Client: The target is a DUF806 family protein from Leuconostoc.

Target sequence: MTITMQARALLIKLAPWANEVYPNVIPEEVQAKTDDTIILVRPAFDSLNDYGSDQFNSITNTLSIQIFYATGNELDYDVVEARLYQDLINNGYQITEIKGRLTDLDTYQDYQTFTVTKNRTLKTLLPK

Starting minibinder: SKYEDEEEILSIEEAKELFRKLTGKEYDPRKAYTIFVEYKGRPAYAFFEVEDGNVYVTYFVKKQ

Computed backbone of the complex, before any changes:
Amino acid sequence: MTITMQARALLIKLAPWANEVYPNVIPEEVQAKTDDTIILVRPAFDSLNDYGSDQFNSITNTLSIQIFYATGNELDYDVVEARLYQDLINNGYQITEIKGRLTDLDTYQDYQTFTVTKNRTLKTLLPK
Amino acid sequence: SKYEDEEEILSIEEAKELFRKLTGKEYDPRKAYTIFVEYKGRPAYAFFEVEDGNVYVTYFVKKQ
Repeated sequence: MTITMQARALLIKLAPWANEVYPNVIPEEVQAKTDDTIILVRPAFDSLNDYGSDQFNSITNTLSIQIFYATGNELDYDVVEARLYQDLINNGYQITEIKGRLTDLDTYQDYQTFTVTKNRTLKTLLPK
Repeated sequence: SKYEDEEEILSIEEAKELFRKLTGKEYDPRKAYTIFVEYKGRPAYAFFEVEDGNVYVTYFVKKQ
């Protein structure tokens, strides 16, 4: 299971108020349904770090997470988002950027975008 | 969830062969892809992602 799919599995558990969690792309038939709350998790970029004298020792994976709230929902966005951030932190992620809630002008869905990172030691990925 | 998912782990060369068969295009292991496919006779989305030198292909198959 990839880092993206691991994050998806965790988000399904941490965000029971979301109807679906998708990696990379939201299916077309789901995009048309603005009455569901959807979380999208995408690989964003990676950074190399923890360099030794002749190679790096870890990689930081960055994922983009978007929450598309169902129109007409009764969620308290501040509460559900704060809890989600804390739960992600408790599971080894860092929250690096929270872009702020906006409203999509075409669908009238409110959405939030934020990024998370997780650092991985790469000792087992590079043969000696 | 409206989808059931199934995972297949491929080598880079196996993924190149599969991706060319499904899309007619060259697989770039540095990219994540989602393509619409047929999986075991059902419509599905196939998500391709590389980790640790392997290509993970996750099929999201719509529940009947």

Consultant: Every structure and binding effect described here is a computational prediction, not a measurement.

Client: What does R20K do, in the binder's first helix?

Consultant: Predicted affinity is essentially unchanged. Neither arginine nor lysine keeps a steady contact with the target, and both are positively charged, so the interface probably sees little difference. The starting sequence remains the best design so far.

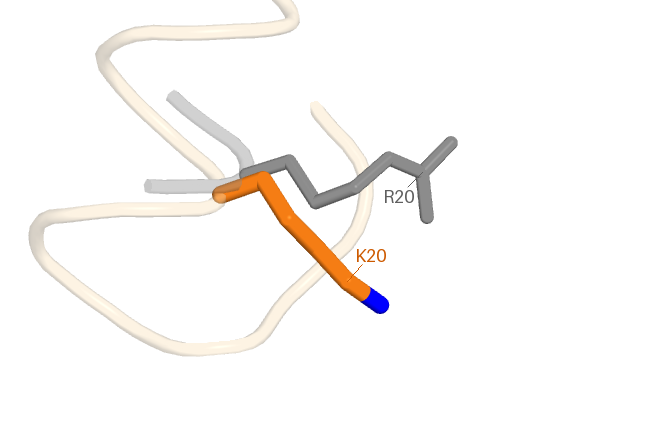
R20K, with no target residue close enough to draw; close-ups show the old side chain in gray, the new one in orange and target residues in blue. Throughout, dashed lines are the polar contacts of just the one model drawn; some don't hold up in repeat predictions, and the text doesn't count them.

Client: And E51I, in the third strand?

Consultant: That is computed to be strongly unfavorable. Binder E51 rests against target T2, hydrogen bonds to the backbone of I3 and forms a salt bridge with R120. Isoleucine's side chain can make neither polar interaction, which may explain why the mutant has no reliable bound pose. E51 stays.

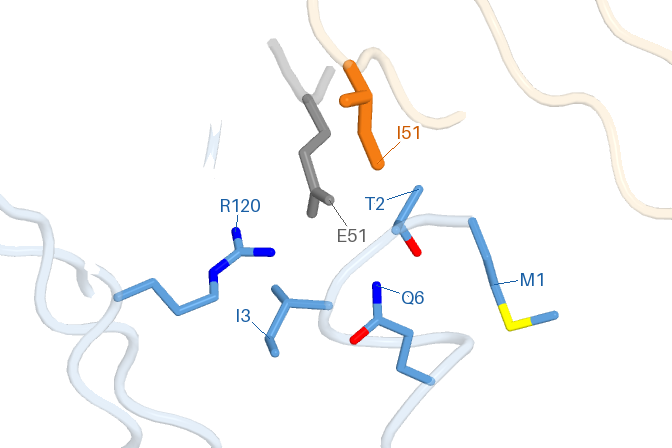
E51I with target M1, T2, I3, Q6 and R120.

Client: What about A32Y, in a loop, together with F47V in the third strand?

Consultant: The modelled interaction gets much weaker, and both are dropped. Binder A32 only grazes target N24 and P43, whereas F47 lies against T4, M5, P23 and N24. Valine could leave that patch poorly filled, or tyrosine could crowd the loop. With two mutations and no dependable pose, the causes cannot be separated.

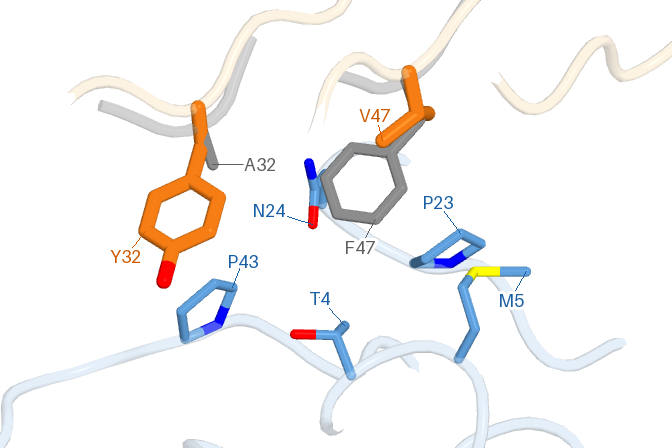
F47V and A32Y with target T4, M5, P23, N24 and P43.

Client: How do E7K and T34V fare, in the first and second strands?

Consultant: Predicted affinity is far lower, so neither is kept. Binder E7 just brushes target M1, while T34 hydrogen bonds to N24 and sits against V25. Valine has threonine's shape without its hydroxyl, and lysine reverses the charge at position 7. Either could be why the binder's placement becomes uncertain.

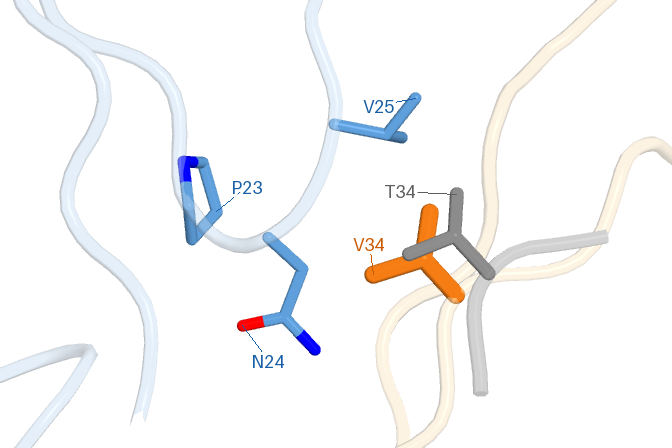
T34V with target P23, N24 and V25.

Client: What happens with A32P?

Consultant: It is computed to be favorable and becomes the best design so far. Where alanine only grazed target N24 and P43, proline packs against both. Its ring offers more nonpolar surface and may also steady the loop. The gain comes even though binder E51 loses its salt bridge to target R120.

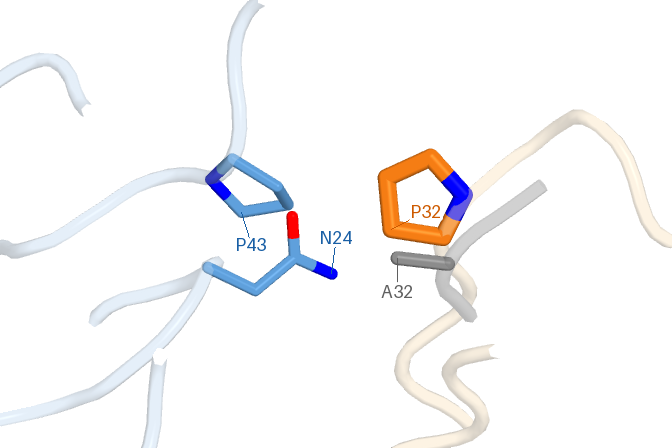
A32P with target N24 and P43.

Client: On that background, what does F47M do?

Consultant: The modelled interaction weakens sharply, and no convincing pose remains. Methionine is hydrophobic too, but it is flexible and lacks a flat face. I infer that the patch formed by target T4, M5, P23 and N24 prefers the broad, rigid ring of binder F47, which stays.

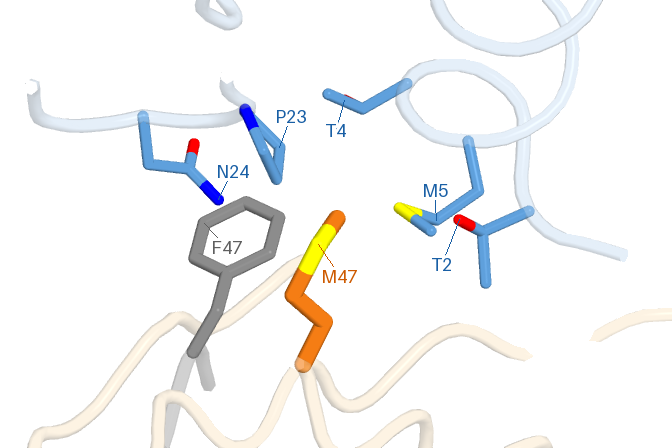
F47M with target T2, T4, M5, P23 and N24.

Client: And E49K, along the same strand?

Consultant: Predicted affinity is much lower, so it is set aside. Binder E49 leans on target T2 and hydrogen bonds to both T2 and T4. A carboxylate can accept bonds from threonine hydroxyls, whereas lysine's charged tip can only donate. That mismatch may be why the complex is no longer modelled with confidence.

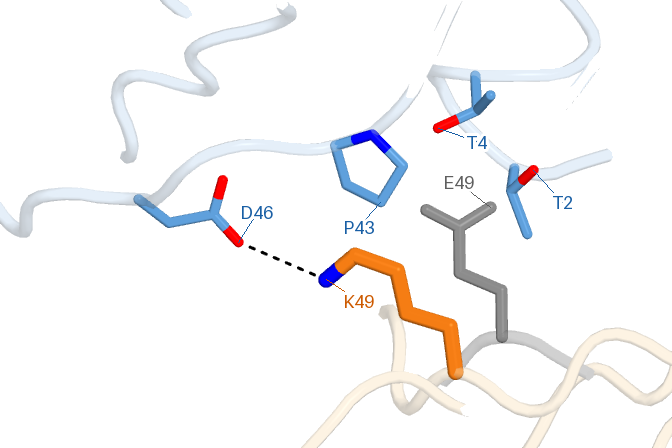
E49K with target T2, T4, P43 and D46.

Client: What about E7H?

Consultant: This mutation is computed to be very unfavorable and is not kept. Binder E7 makes only glancing contact with target M1 and T2, yet with histidine there is no trustworthy pose. Such light contacts do not explain so large an effect.

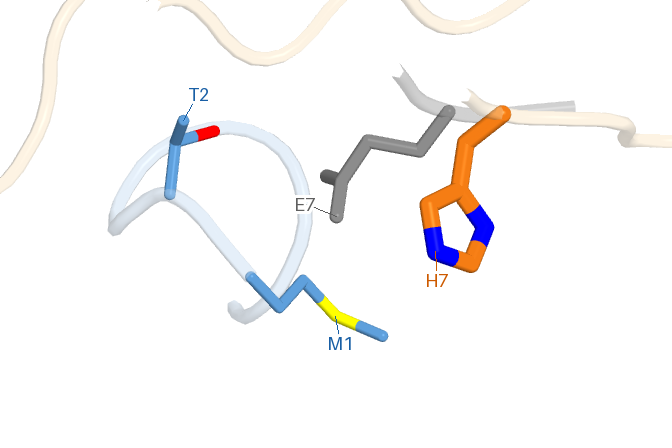
E7H with target M1 and T2.

Client: Suppose P32A is combined with E51A?

Consultant: The modelled interaction gets far weaker, and P32 and E51 both stay. Binder A32 goes back to skimming target N24 and P43. A51 still meets T2, but loses glutamate's hydrogen bond to the I3 backbone and its packing against R120. Binder D52 also loses a salt bridge to R120. Both mutations remove contacts, so each may contribute.

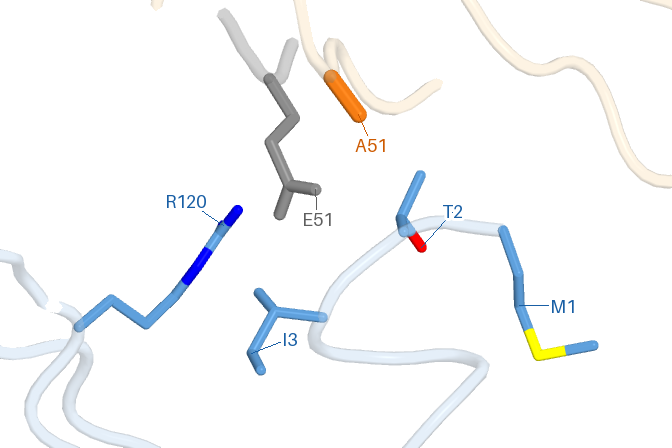
E51A with target M1, T2, I3 and R120.

Client: How about Y33T, in the second strand, with F47V?

Consultant: Predicted affinity is lower by a wide margin, with no clear bound arrangement, and the pair is discarded. Binder Y33 has only a faint contact with target N24. Losing F47's packing is a plausible cause, given the methionine result, but Y33T could also matter, perhaps through the binder's own fold.

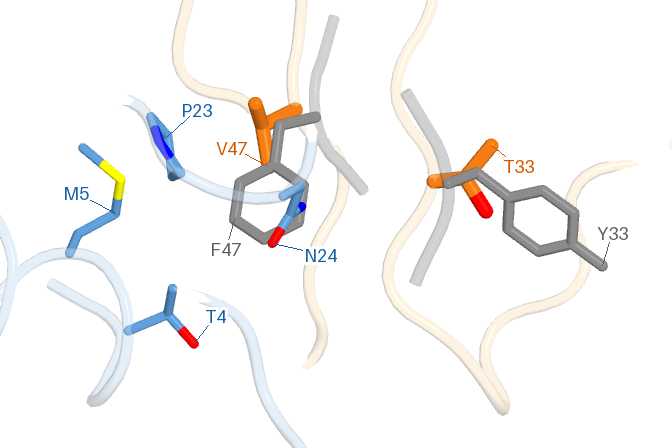
F47V and Y33T with target T4, M5, P23 and N24.

Client: What of Y3E in the first strand with Y56W in the fourth?

Consultant: Together they are computed to be highly unfavorable, and both tyrosines stay. Binder Y3 lies against target Y22 and P27 and hydrogen bonds to E29, while Y56 covers M1 and T2. Glutamate would bring a like charge near E29, and tryptophan might be too bulky. The new pose is too uncertain to tell which matters.

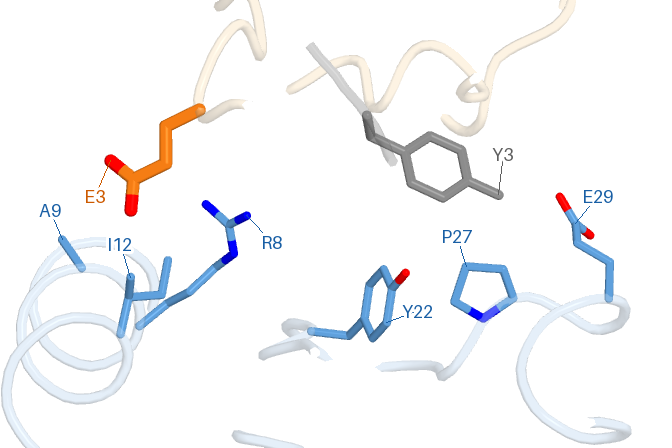
Y3E laid onto the earlier design's pose, with target R8, A9, I12, Y22, P27 and E29.

Client: What does E49I give?

Consultant: A much weaker modelled interaction, so it is not adopted. No reliable pose emerges. Isoleucine, like lysine, cannot accept hydrogen bonds from target T2 and T4. The two results suggest that binder E49 is valuable for its polar pairing, which hydrophobic bulk does not replace.

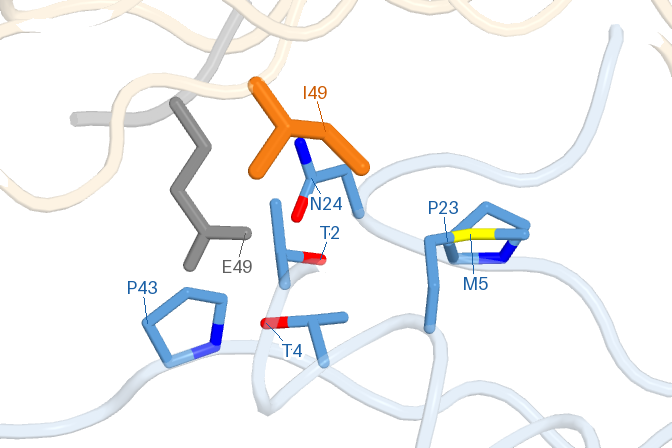
E49I with target T2, T4, M5, P23, N24 and P43.

Client: And E7I?

Consultant: Predicted affinity is again far lower, and E7 stays. Isoleucine generally suits a strand, but here the binder has no settled placement. The slight contacts with target M1 and T2 still offer little explanation, though every replacement so far removes a negative charge.

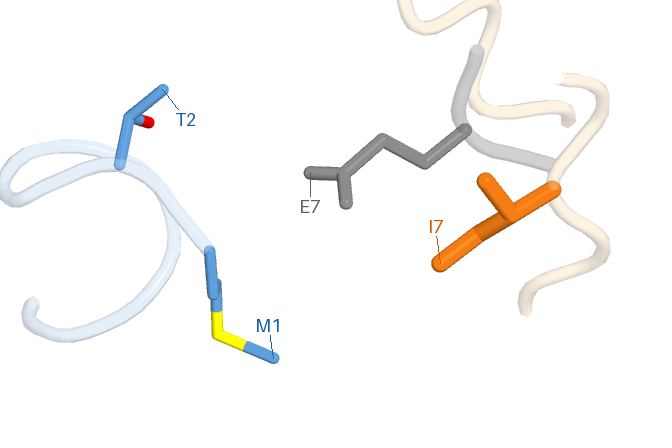
E7I with target M1 and T2.

Client: How does E51Q do?

Consultant: Predicted affinity is higher, making this, with P32 retained, the best design so far. Binder Q51 keeps glutamate's packing against target T2 and R120 and its hydrogen bond to the I3 backbone. The unchanged contacts do not explain the gain. Possibly a neutral amide, with the same reach, is cheaper to shield from water.

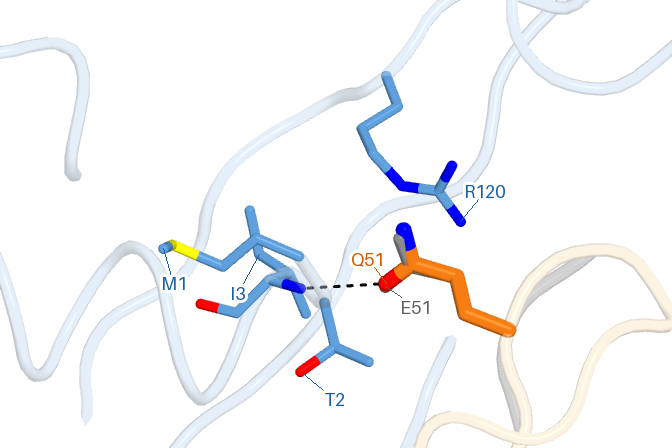
E51Q with target M1, T2, I3 and R120.

Client: From there, what about T34D?

Consultant: It is computed to be markedly unfavorable, so T34 stays. Aspartate preserves both the hydrogen bond to target N24 and the contact with V25, but binder P32 loses its packing against target P43. Aspartate is charged and suits strands less well than threonine, so it may disturb the neighboring loop. That one lost contact hardly accounts for the size of the drop.

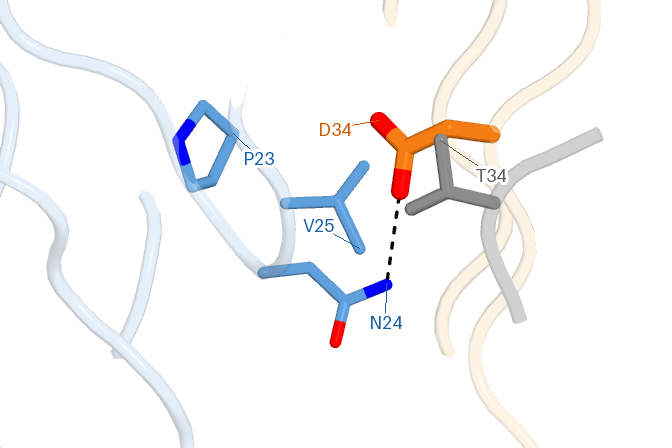
T34D with target P23, N24 and V25.

Client: What happens with Y3H?

Consultant: The modelled interaction gets considerably weaker, and the mutation is dropped. In the best design so far, binder Y3 rests on target Y22 and hydrogen bonds to E29. Histidine leaves the pose in doubt, perhaps because its smaller, more polar ring cannot match tyrosine's reach and packing surface.

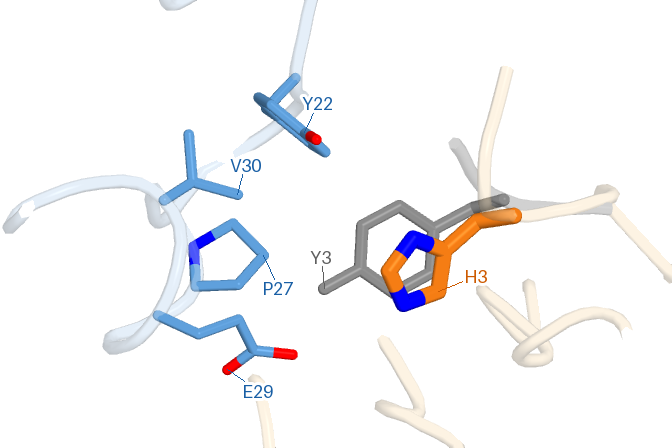
Y3H laid onto the earlier design's pose, with target Y22, P27, E29 and V30.

Client: And E7F together with Q51N?

Consultant: Predicted affinity is much lower, with no credible pose, so neither carries forward. Binder E7 now hydrogen bonds to the backbone of target M1, which phenylalanine's side chain cannot do. Asparagine keeps Q51's amide but is one carbon shorter and may fall short of the target's I3 backbone. Their separate effects are unknown.

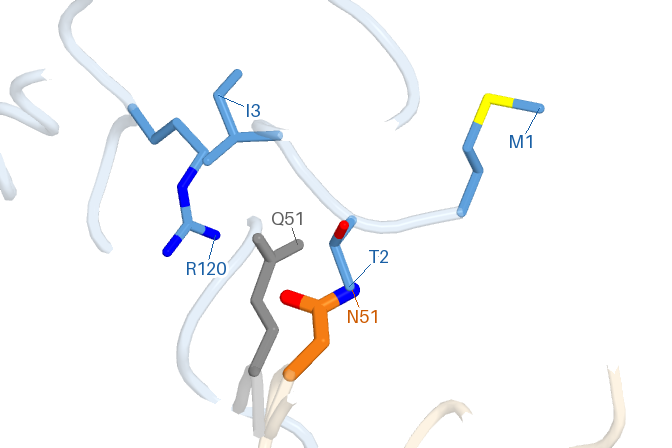
Q51N laid onto the earlier design's pose, with target M1, T2, I3 and R120.

Client: What does E7R do?

Consultant: It is computed to be strongly unfavorable, and E7 is retained. Arginine gives no dependable pose in place of glutamate's hydrogen bond to the backbone of target M1. One inference fits all the variants here: an acidic side chain suits the amino terminus of the modelled target, which can carry a positive charge.

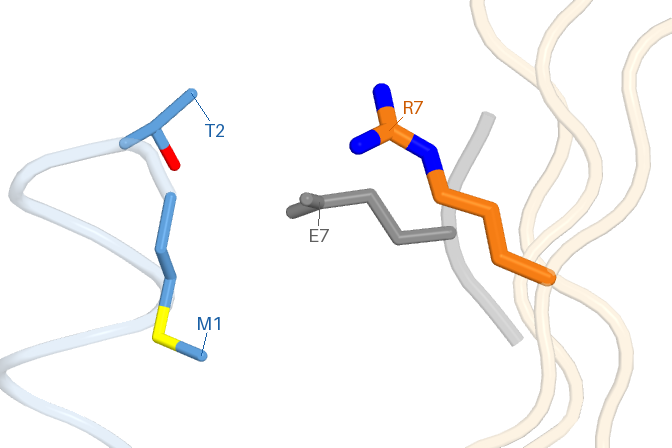
E7R with target M1 and T2.

Client: What about L22E in the first helix with F60M in the fourth strand?

Consultant: The modelled interaction gets stronger, and both are kept. Binder position 22 has no steady target contact as either residue. F60 packed against target M5, R8 and P23; M60 keeps R8 and P23 and exchanges M5 for Y22.

Elsewhere, binder S1 gains a hydrogen bond to target R8 and packing against I12, and binder Y3 settles against target E20. Binder K2 stops packing on E20, while target E29 loses its hydrogen bond from Y3 and its packing with binder Y45. Flexible methionine may allow this rearrangement, but neither mutation appears alone, so neither can take the credit.

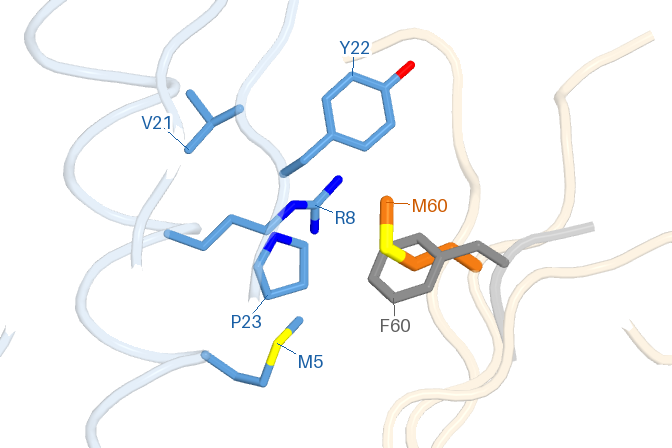
F60M with target M5, R8, V21, Y22 and P23.

Client: Which design is best overall?

Consultant: The one carrying L22E, A32P, E51Q and F60M. Its predicted affinity is far higher than the starting design's, and its interface is modelled with confidence.

Final sequence: SKYEDEEEILSIEEAKELFRKETGKEYDPRKPYTIFVEYKGRPAYAFFEVQDGNVYVTYMVKKQ

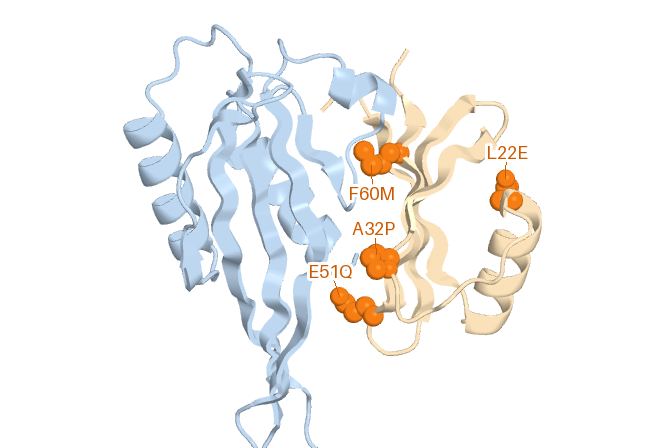
The whole final complex, with the target in pale blue, the binder in pale orange and side chains that differ from the start as orange spheres.

Client: What does this target want from a binder?

Consultant: The predictions favor nonpolar packing flanked by well-matched polar groups. Binder position 47 is best served by phenylalanine, against target T4, M5, P23 and N24, and position 3 by tyrosine, against target Y22. Near target N24, they favor proline at binder 32 and threonine at 34. Methionine at 60 fits against target R8, Y22 and P23, though its support comes only in combination with L22E.

Along the target's first residues, they favor glutamate at binder 7 for the M1 backbone, glutamate at 49 for T2 and T4, and glutamine at 51 for the I3 backbone. Binder Y56 covers target M1 and T2. Salt bridges from binder K2, D5 and D52 to target D36, R8 and R120, respectively, are also present, but their importance is untested.

The predictions argue against hydrophobic or basic replacements at binder 7 and 49, isoleucine at 51, aspartate at 34, and giving up the phenylalanine at 47 or the tyrosine at 3.